Interviewer: What surface does this binder cover on its target, ribosomal protein L7ae from Oscillospiraceae?

Designer: A patch of loops and neighbouring helices, mixing polar side chains and exposed backbone with methionine and phenylalanine. Every structure and binding effect here is computed, and nothing is measured.

Interviewer: The target sequence is: MMSYSKCAVKIMDKVYKALGLAKRAGKVKSGEKNCKDAIISGMAYLVILAEDISKNTHKNITDSCKYYNVEYVTFGNMLNLGHAIGNDFNACVAVCDEGLAGLVKKNLLQI

The starting 78-residue minibinder is: DSNSSIKEILEILIEILQKIQTILQNAADDANERLQELKEAGDGEAADLIRAIIDILPALFKANQAIIKILEEEAEKQ

Here is the predicted structure of the unmutated complex.
Amino acid sequence: MMSYSKCAVKIMDKVYKALGLAKRAGKVKSGEKNCKDAIISGMAYLVILAEDISKNTHKNITDSCKYYNVEYVTFGNMLNLGHAIGNDFNACVAVCDEGLAGLVKKNLLQI
Amino acid sequence: DSNSSIKEILEILIEILQKIQTILQNAADDANERLQELKEAGDGEAADLIRAIIDILPALFKANQAIIKILEEEAEKQ
């Protein structure tokens, strides 16, 4: 729960900032359709799914990640995930660069 | 009416609301892309309309989530 720990909030901010960096580098696909396309085409190195998405969307994306051997994590919420990449809210984001995916993962591991 | 029957009804309602959640998520995705297209086309009037729609989607999504949570908690009591 973000409201209970200032340290956890700072770590979550670093993940969102890394996603923002990936977006500015042109290495992000957002939204269920675009993420699935990136997974299938081999462009996605890491998929981030918001914790508050529908069960149907979660299953659709994670089944694709499993089939195509794409790493995924569930993190944050739709509002914050969208804001991190310049949108109002998004269910999922695909990071399409190996180095930038590594940066995002590095910050996720500190949680 | 049995607790088992009430639980089944609640679970059906939760499934319906999960579908609505997906619809709201897809609407946000479409609106975000449409807003981008309208901005690039210079259609400020249409972009303002889409932005107004986008501005209400988070509130609808959050309300739908709250209802799902209430129903899930009630189903667990059954």
């Amino acid at each position: 729960m973000m409201s209970y720990s200032k340290c956890a909030v700072k770590i979550m901010d670093k993940v969102y900032k890394a996603l923002g960096l990936a977006k500015r580098a042109g290495k992000v696909k957002s939204g269920e359709k675009n993420c699935k396309d990136a997974i299938i085409s081999g462009m996605a190195y890491l998929v981030i799914l918001a914790e508050d998405i529908s069960k149907n969307t979660h299953k659709n994306i994670t089944d694709s990640c499993k089939y195509y051997n794409v790493e995924y994590v569930t993190f944050g919420n739709m509002l914050n995930l969208g804001h991190a990449i310049g949108n109002d809210f998004n269910a999922c984001v695909a990071v399409c660069d190996e180095g930038l995916a590594g940066l995002v993962k590095k910050n996720l591991l500190q949680i | 009416d049995s607790n088992s029957s009430i639980k089944e009804i609640l679970e059906i309602l939760i499934e319906i609301l999960q579908k609505i959640q997906t619809i709201l998520q897809n609407a946000a995705d479409d609106a975000n892309e449409r807003l981008q297209e309208l901005k690039e086309a210079g259609d400020g009037e249409a972009a303002d309309l889409i932005r107004a729609i986008i501005d209400i989607l988070p509130a609808l999504f959050k309300a739908n989530q709250a209802i799902i949570k209430i129903l899930e908690e009630e189903a667990e009591k059954q």

Each variant alters the parent, the best design so far. Take Q18D with I54L. On the binder's first helix, Q18 hydrogen-bonds to the backbone of target K55; on its second, I54 rests against target D88. Which better describes this variant's predicted binding, stronger or weaker?

Designer: Much stronger, in the prediction, so it becomes the parent. D18 lies against target S54 and K55 and bonds to the backbone of K55 and N56. L54 still meets target D88, and binder E72 gains a salt bridge to target K55. Aspartate may suit those backbone amides, though the replacements share the credit.

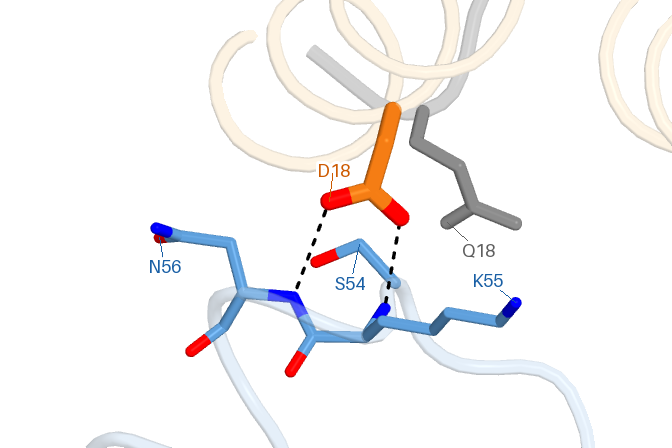
Q18D beside target S54, K55 and N56, with the old side chain gray, the new one orange and target residues blue. Dashes in these pictures mark polar contacts in a single prediction; only those that persist from model to model count as bonds in the text.

Interviewer: Is S2P with Q25E predicted to bind more weakly or more strongly? S2 has no lasting contact, while Q25, on the first helix, touches target I53 and M78 and hydrogen-bonds to S54 and T57.

Designer: Probably neither; the prediction is roughly equal, and the parent stays. P2 is also uninvolved. E25 keeps those contacts and adds target A91, presumably because glutamate matches glutamine's reach.

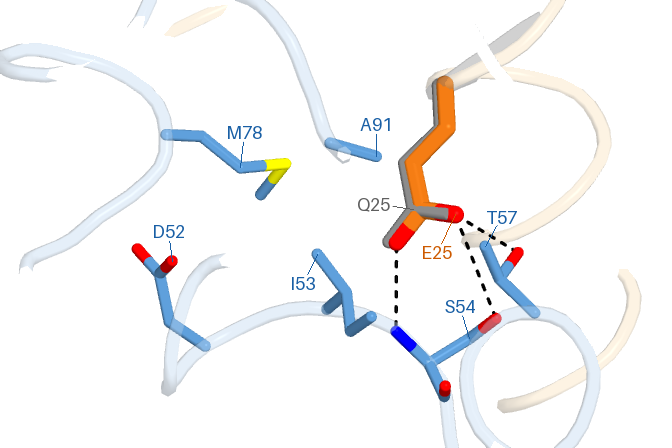
Q25E among target D52, I53, S54, T57, M78 and A91.

Interviewer: True or false: D18Y, replacing the aspartate bonded to the target's K55 and N56 backbone, weakens predicted binding.

Designer: True, predicted binding becomes far weaker. No reliable bound arrangement emerges, so I can only infer that a bulky ring cannot fill aspartate's role.

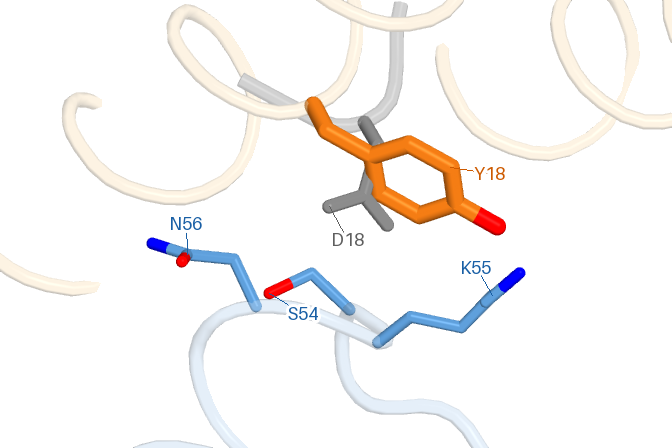
D18Y with target S54, K55 and N56.

Interviewer: T22, on the first helix, bonds to target S54 and touches N56; F61, on the second, contacts target M78 and F89. My colleague thinks T22V with F61H is predicted to bind more poorly. Is that so?

Designer: Yes, the prediction agrees. H61 keeps both contacts, but V22 only grazes the target, and binder Q21 and Q25 each lose a hydrogen bond. Losing threonine's hydroxyl may contribute, though neither replacement is isolated.

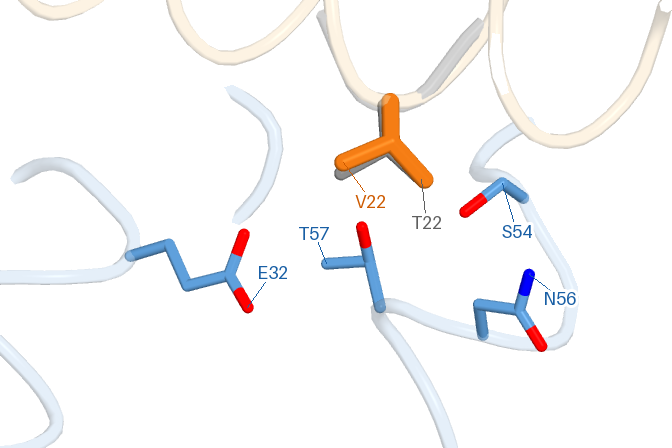
T22V near target E32, S54, N56 and T57.

Interviewer: Comment on whether T22V with Q25E favours or disfavours modelled binding. Both original residues bond to target S54.

Designer: It strongly disfavours predicted binding. E25 keeps its hydrogen bonds but trades target M78 for A91, while V22 loses its bond. Since Q25E looked harmless earlier, valine is a suspect, at least in this parent.

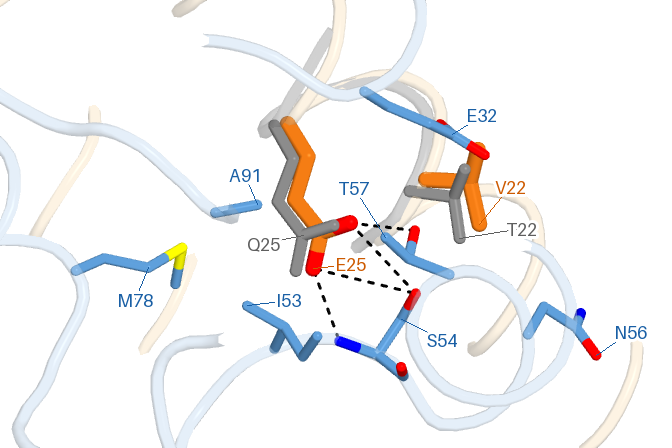
Q25E and T22V with target E32, I53, S54, N56, T57, M78 and A91.

Interviewer: Is Q25N with L54T predicted to be a stronger or weaker binder? Q25 bonds to target S54 and T57, and L54 leans on target D88.

Designer: A much weaker one, as modelled. N25 retains only target M78, and T54 has no lasting contact. Both side chains are shorter and probably fail to reach their partners.

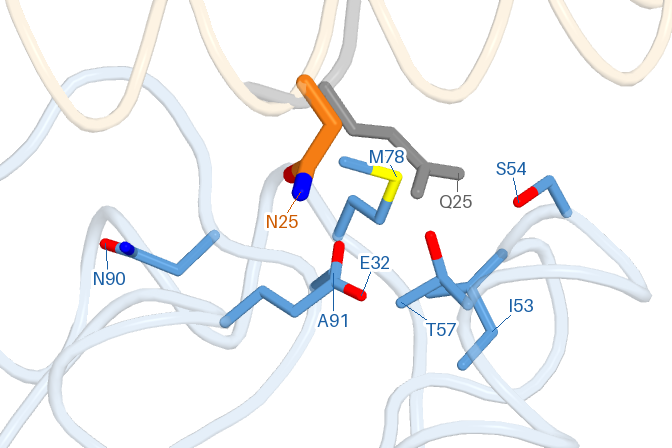
Q25N with target E32, I53, S54, T57, M78, N90 and A91.

Interviewer: On the second helix, P58 sits against target F89, and F61 against M78 and F89. Would P58M with F61L be expected to bind more weakly or more strongly?

Designer: Far more weakly, the prediction suggests. The model finds no convincing placement, leaving no contacts to explain why. Hydrophobic character alone seems insufficient here.

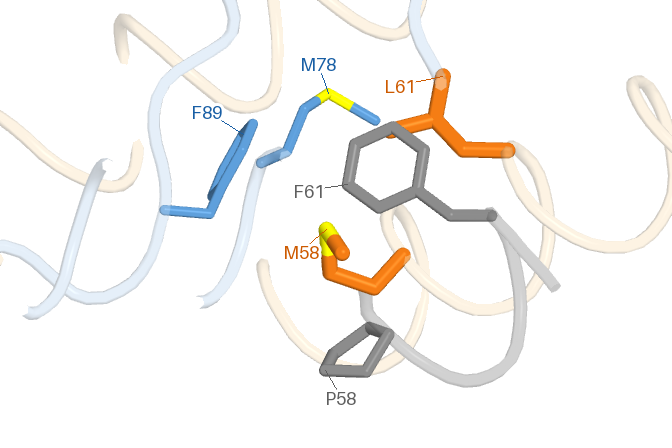
F61L and P58M with target M78 and F89.

Interviewer: True or false: P58L with F61H, at those same positions facing target F89 and M78, weakens computed binding.

Designer: False, predicted binding strengthens, and this becomes the parent. L58 meets target F89 and H61 meets M78, although binder Q21 and Q65 lose their bonds to the target's D52 backbone. The contacts don't explain the gain; leucine may make a more regular helix than proline.

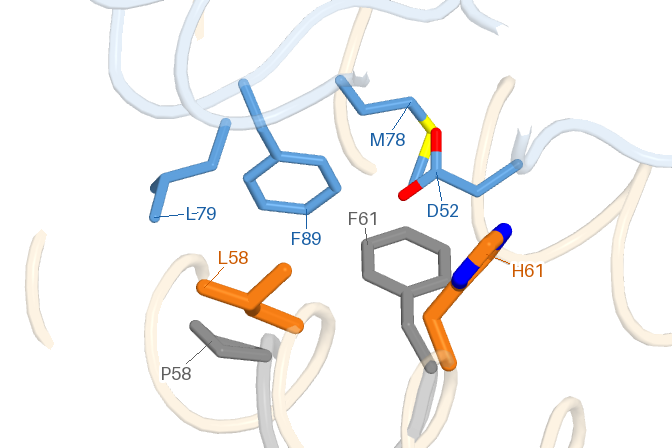
F61H and P58L with target D52, M78, L79 and F89.

Interviewer: My colleague expects poorer predicted binding from D18Y with Q25I, replacing two residues bonded to the target's S54 to T57 stretch. Your opinion?

Designer: The prediction supports your colleague, by a wide margin. The binder sits differently, with Y18 brushing target E98 and I25 against G99, L100 and L103. Losing both polar anchors plausibly dislodges it.

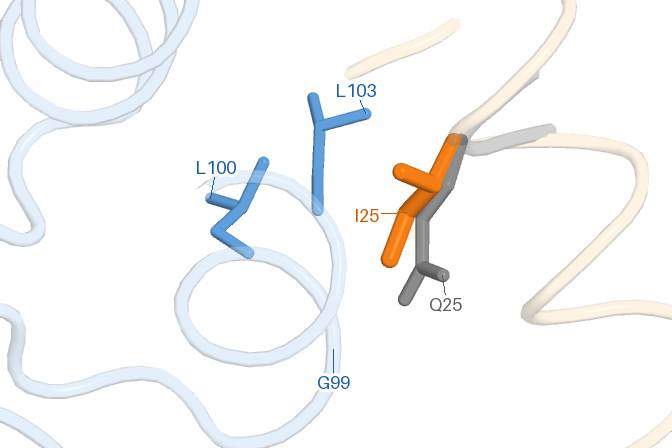
Q25I with target G99, L100 and L103, the old binder laid onto the new pose.

Interviewer: Does N32D with L57M favour or disfavour predicted binding? N32, on the first helix, touches target N87 and bonds to the backbone of D88 and F89. L57, on the second, skims target F89.

Designer: It heavily disfavours computed binding. M57 also skims target F89, but D32 loses the F89 bond and puts negative charge near D88. Aspartate's side chain cannot donate a hydrogen bond and may be repelled, though methionine could contribute too.

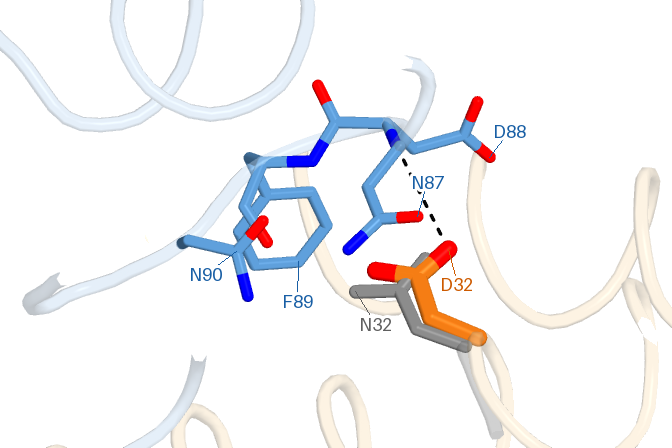
N32D with target N87, D88, F89 and N90.

Interviewer: Q21, on the first helix, rests against target S54. With Q21N, is modelled binding better described as stronger or weaker?

Designer: Stronger, by prediction, and it is the new parent. N21 hardly reaches target S54, but binder L57 settles against target F89 and Q65 regains its bond to the D52 backbone. The shorter side chain may let the helices seat better.

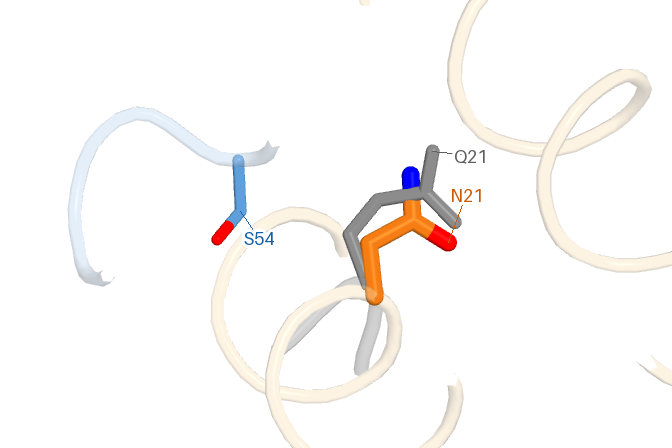
Q21N beside target S54.

Interviewer: Is T22P with L58V predicted to bind more weakly or more strongly? T22 bonds to target S54, and L58 contacts target F89.

Designer: Much more weakly, most likely, with no trustworthy modelled complex. Proline may distort the first helix, and valine may fit the second poorly; their effects can't be separated.

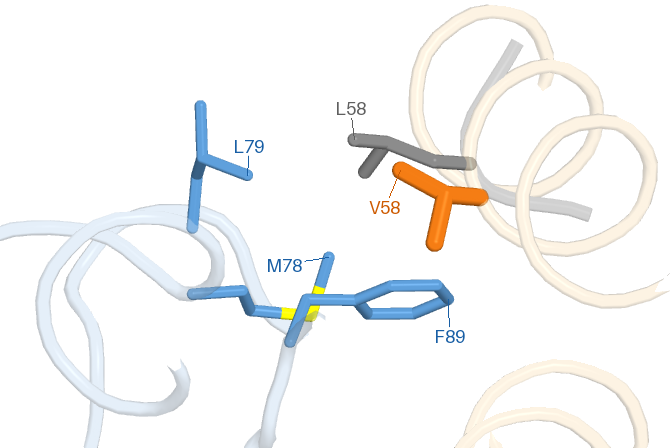
L58V with target M78, L79 and F89, the variant laid onto the parent's pose.

Interviewer: True or false: Q25E alone weakens modelled binding. Q25 now touches target I53, M78 and A91 and bonds to S54 and T57.

Designer: False; predicted binding barely shifts, so the parent stays. E25 loses target M78 but keeps the hydrogen bonds, suggesting that length and accepting those bonds matter more than charge.

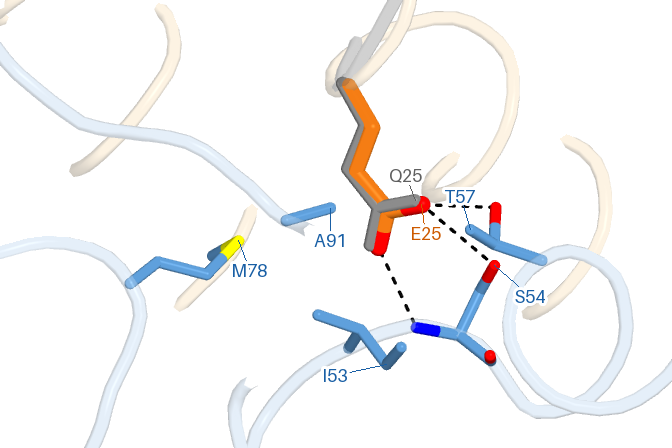
Q25E with target I53, S54, T57, M78 and A91.

Interviewer: N32 bonds to the target's D88 and F89 backbone, and L58 contacts that F89. Is my colleague right that N32S with L58K is predicted to bind more poorly?

Designer: Yes, far more poorly in the model. K58 keeps target F89 and forms a salt bridge with D88, but S32 loses both backbone bonds, and binder D29 and E33 lose bonds too. The new charge pair apparently cannot compensate.

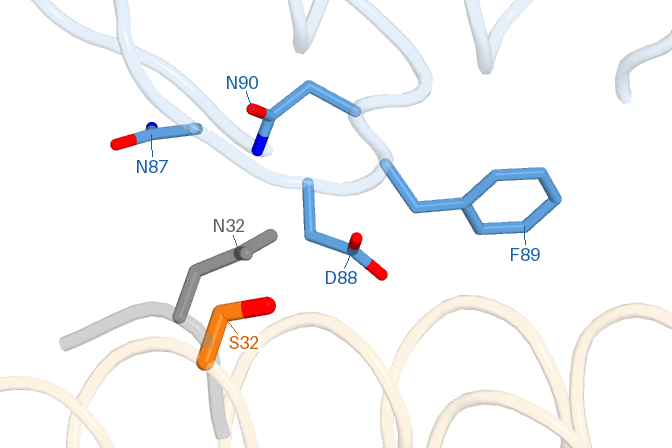
N32S with target N87, D88, F89 and N90.

Interviewer: Comment on L57A with L58P, replacing two leucines that lie against target F89.

Designer: It disfavours predicted binding. P58 touches target L79 and F89, but A57 scarcely reaches F89, and binder N32 and Q36 each lose a backbone bond to that loop. Thinner packing may outweigh a new salt bridge from binder R51 to target D88.

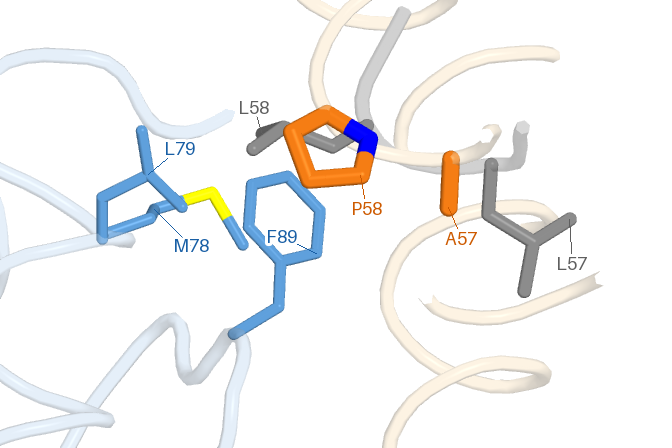
L58P and L57A with target M78, L79 and F89.

Interviewer: L54 contacts target D88 and F89. Is the L54Y variant's predicted binding stronger or weaker?

Designer: Far weaker, as computed. Y54 keeps both partners and binder R51 pairs with target D88, while binder T22 and Q25 lose contact with target N56 and A91, respectively. The ring may shift the binder, but the contacts don't explain so large a loss.

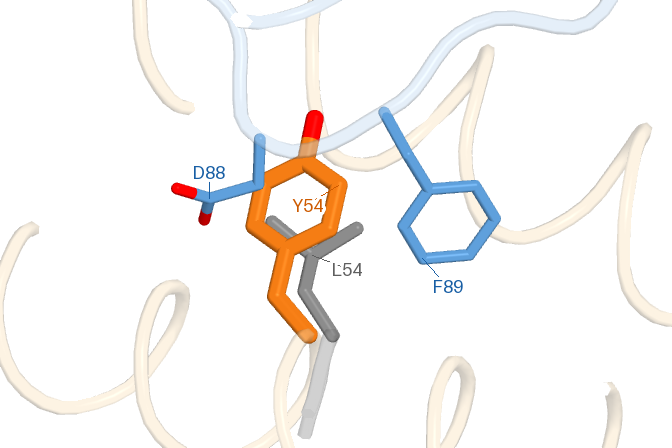
L54Y with target D88 and F89.

Interviewer: Would T22V with Q25E be expected to bind more weakly or more strongly than the present parent? Both original residues still bond to target S54.

Designer: Probably neither; predicted binding is roughly equal, and the parent stays. V22 again loses its bond and E25 keeps its own. Binder D18 gains a bond to target N56, as it did before, but now binder E15 does too, perhaps compensating. The same pair fared badly earlier, so the parent matters.

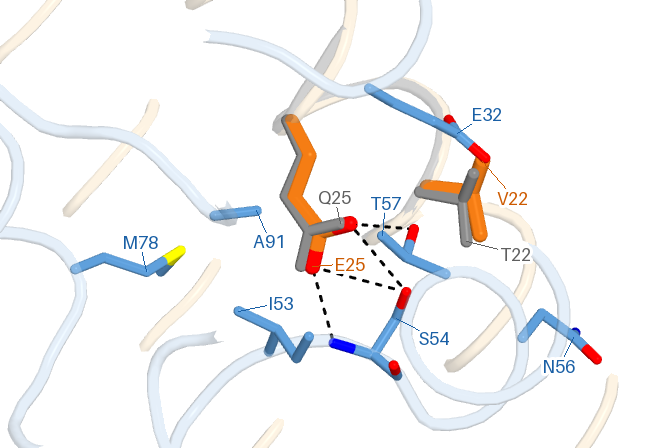
Q25E and T22V with target E32, I53, S54, N56, T57, M78 and A91.

Interviewer: True or false: Q25E with A28G weakens predicted binding. Q25 bonds to target S54 and T57; A28, one turn along, touches target F89.

Designer: False; modelled binding hardly moves, and the parent is kept. E25 preserves the bonds, G28 only brushes target F89, and binder L58 gains target L79. Alanine's methyl seems dispensable in this combination.

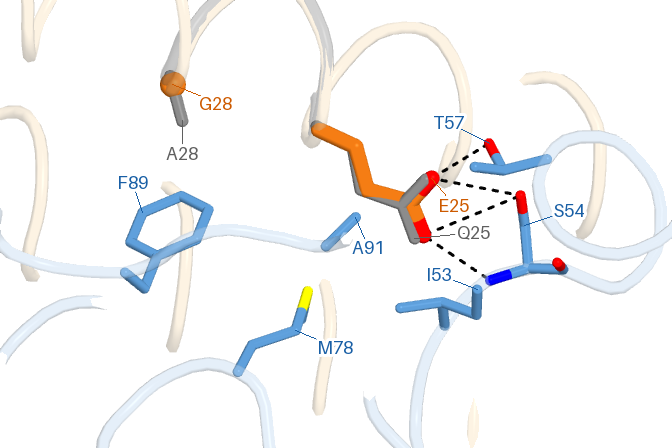
Q25E and A28G with target I53, S54, T57, M78, F89 and A91.

Interviewer: Which design comes out best overall?

Designer: The one carrying Q18D, Q21N, I54L, P58L and F61H. Its interface is confidently modelled, and it is predicted to bind far better than the start.

Its sequence is: DSNSSIKEILEILIEILDKINTILQNAADDANERLQELKEAGDGEAADLIRAILDILLALHKANQAIIKILEEEAEKQ

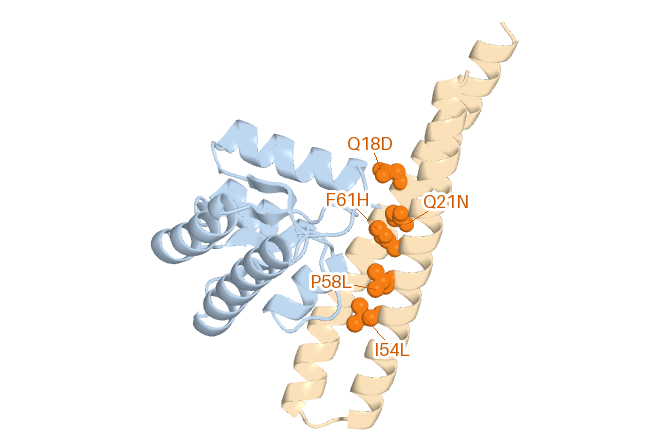
The final complex, with the target pale blue, the binder pale orange and side chains that differ from the start as orange spheres.

Interviewer: So what does this target want from a binder?

Designer: On the first helix, the predictions favour polar side chains of the right length: aspartate at 18 for the target's K55 and N56 backbone, glutamine or glutamate at 25 for target S54 and T57, and asparagine at 32 for the target's D88 and F89 backbone. Asparagine beats glutamine at 21, and threonine is the safer choice at 22.

On the second helix, they favour leucines at 54, 57 and 58 around target F89, with histidine at 61 against target M78, though evidence for these comes mostly from paired replacements. Binder Q65 and E72 add bonds to the target's D52 backbone and K55, respectively.

They disfavour tyrosine at 18 or 54. Judging from pairs, they also argue against proline at 22, asparagine or isoleucine at 25, and aspartate or serine at 32, even when a salt bridge appears elsewhere.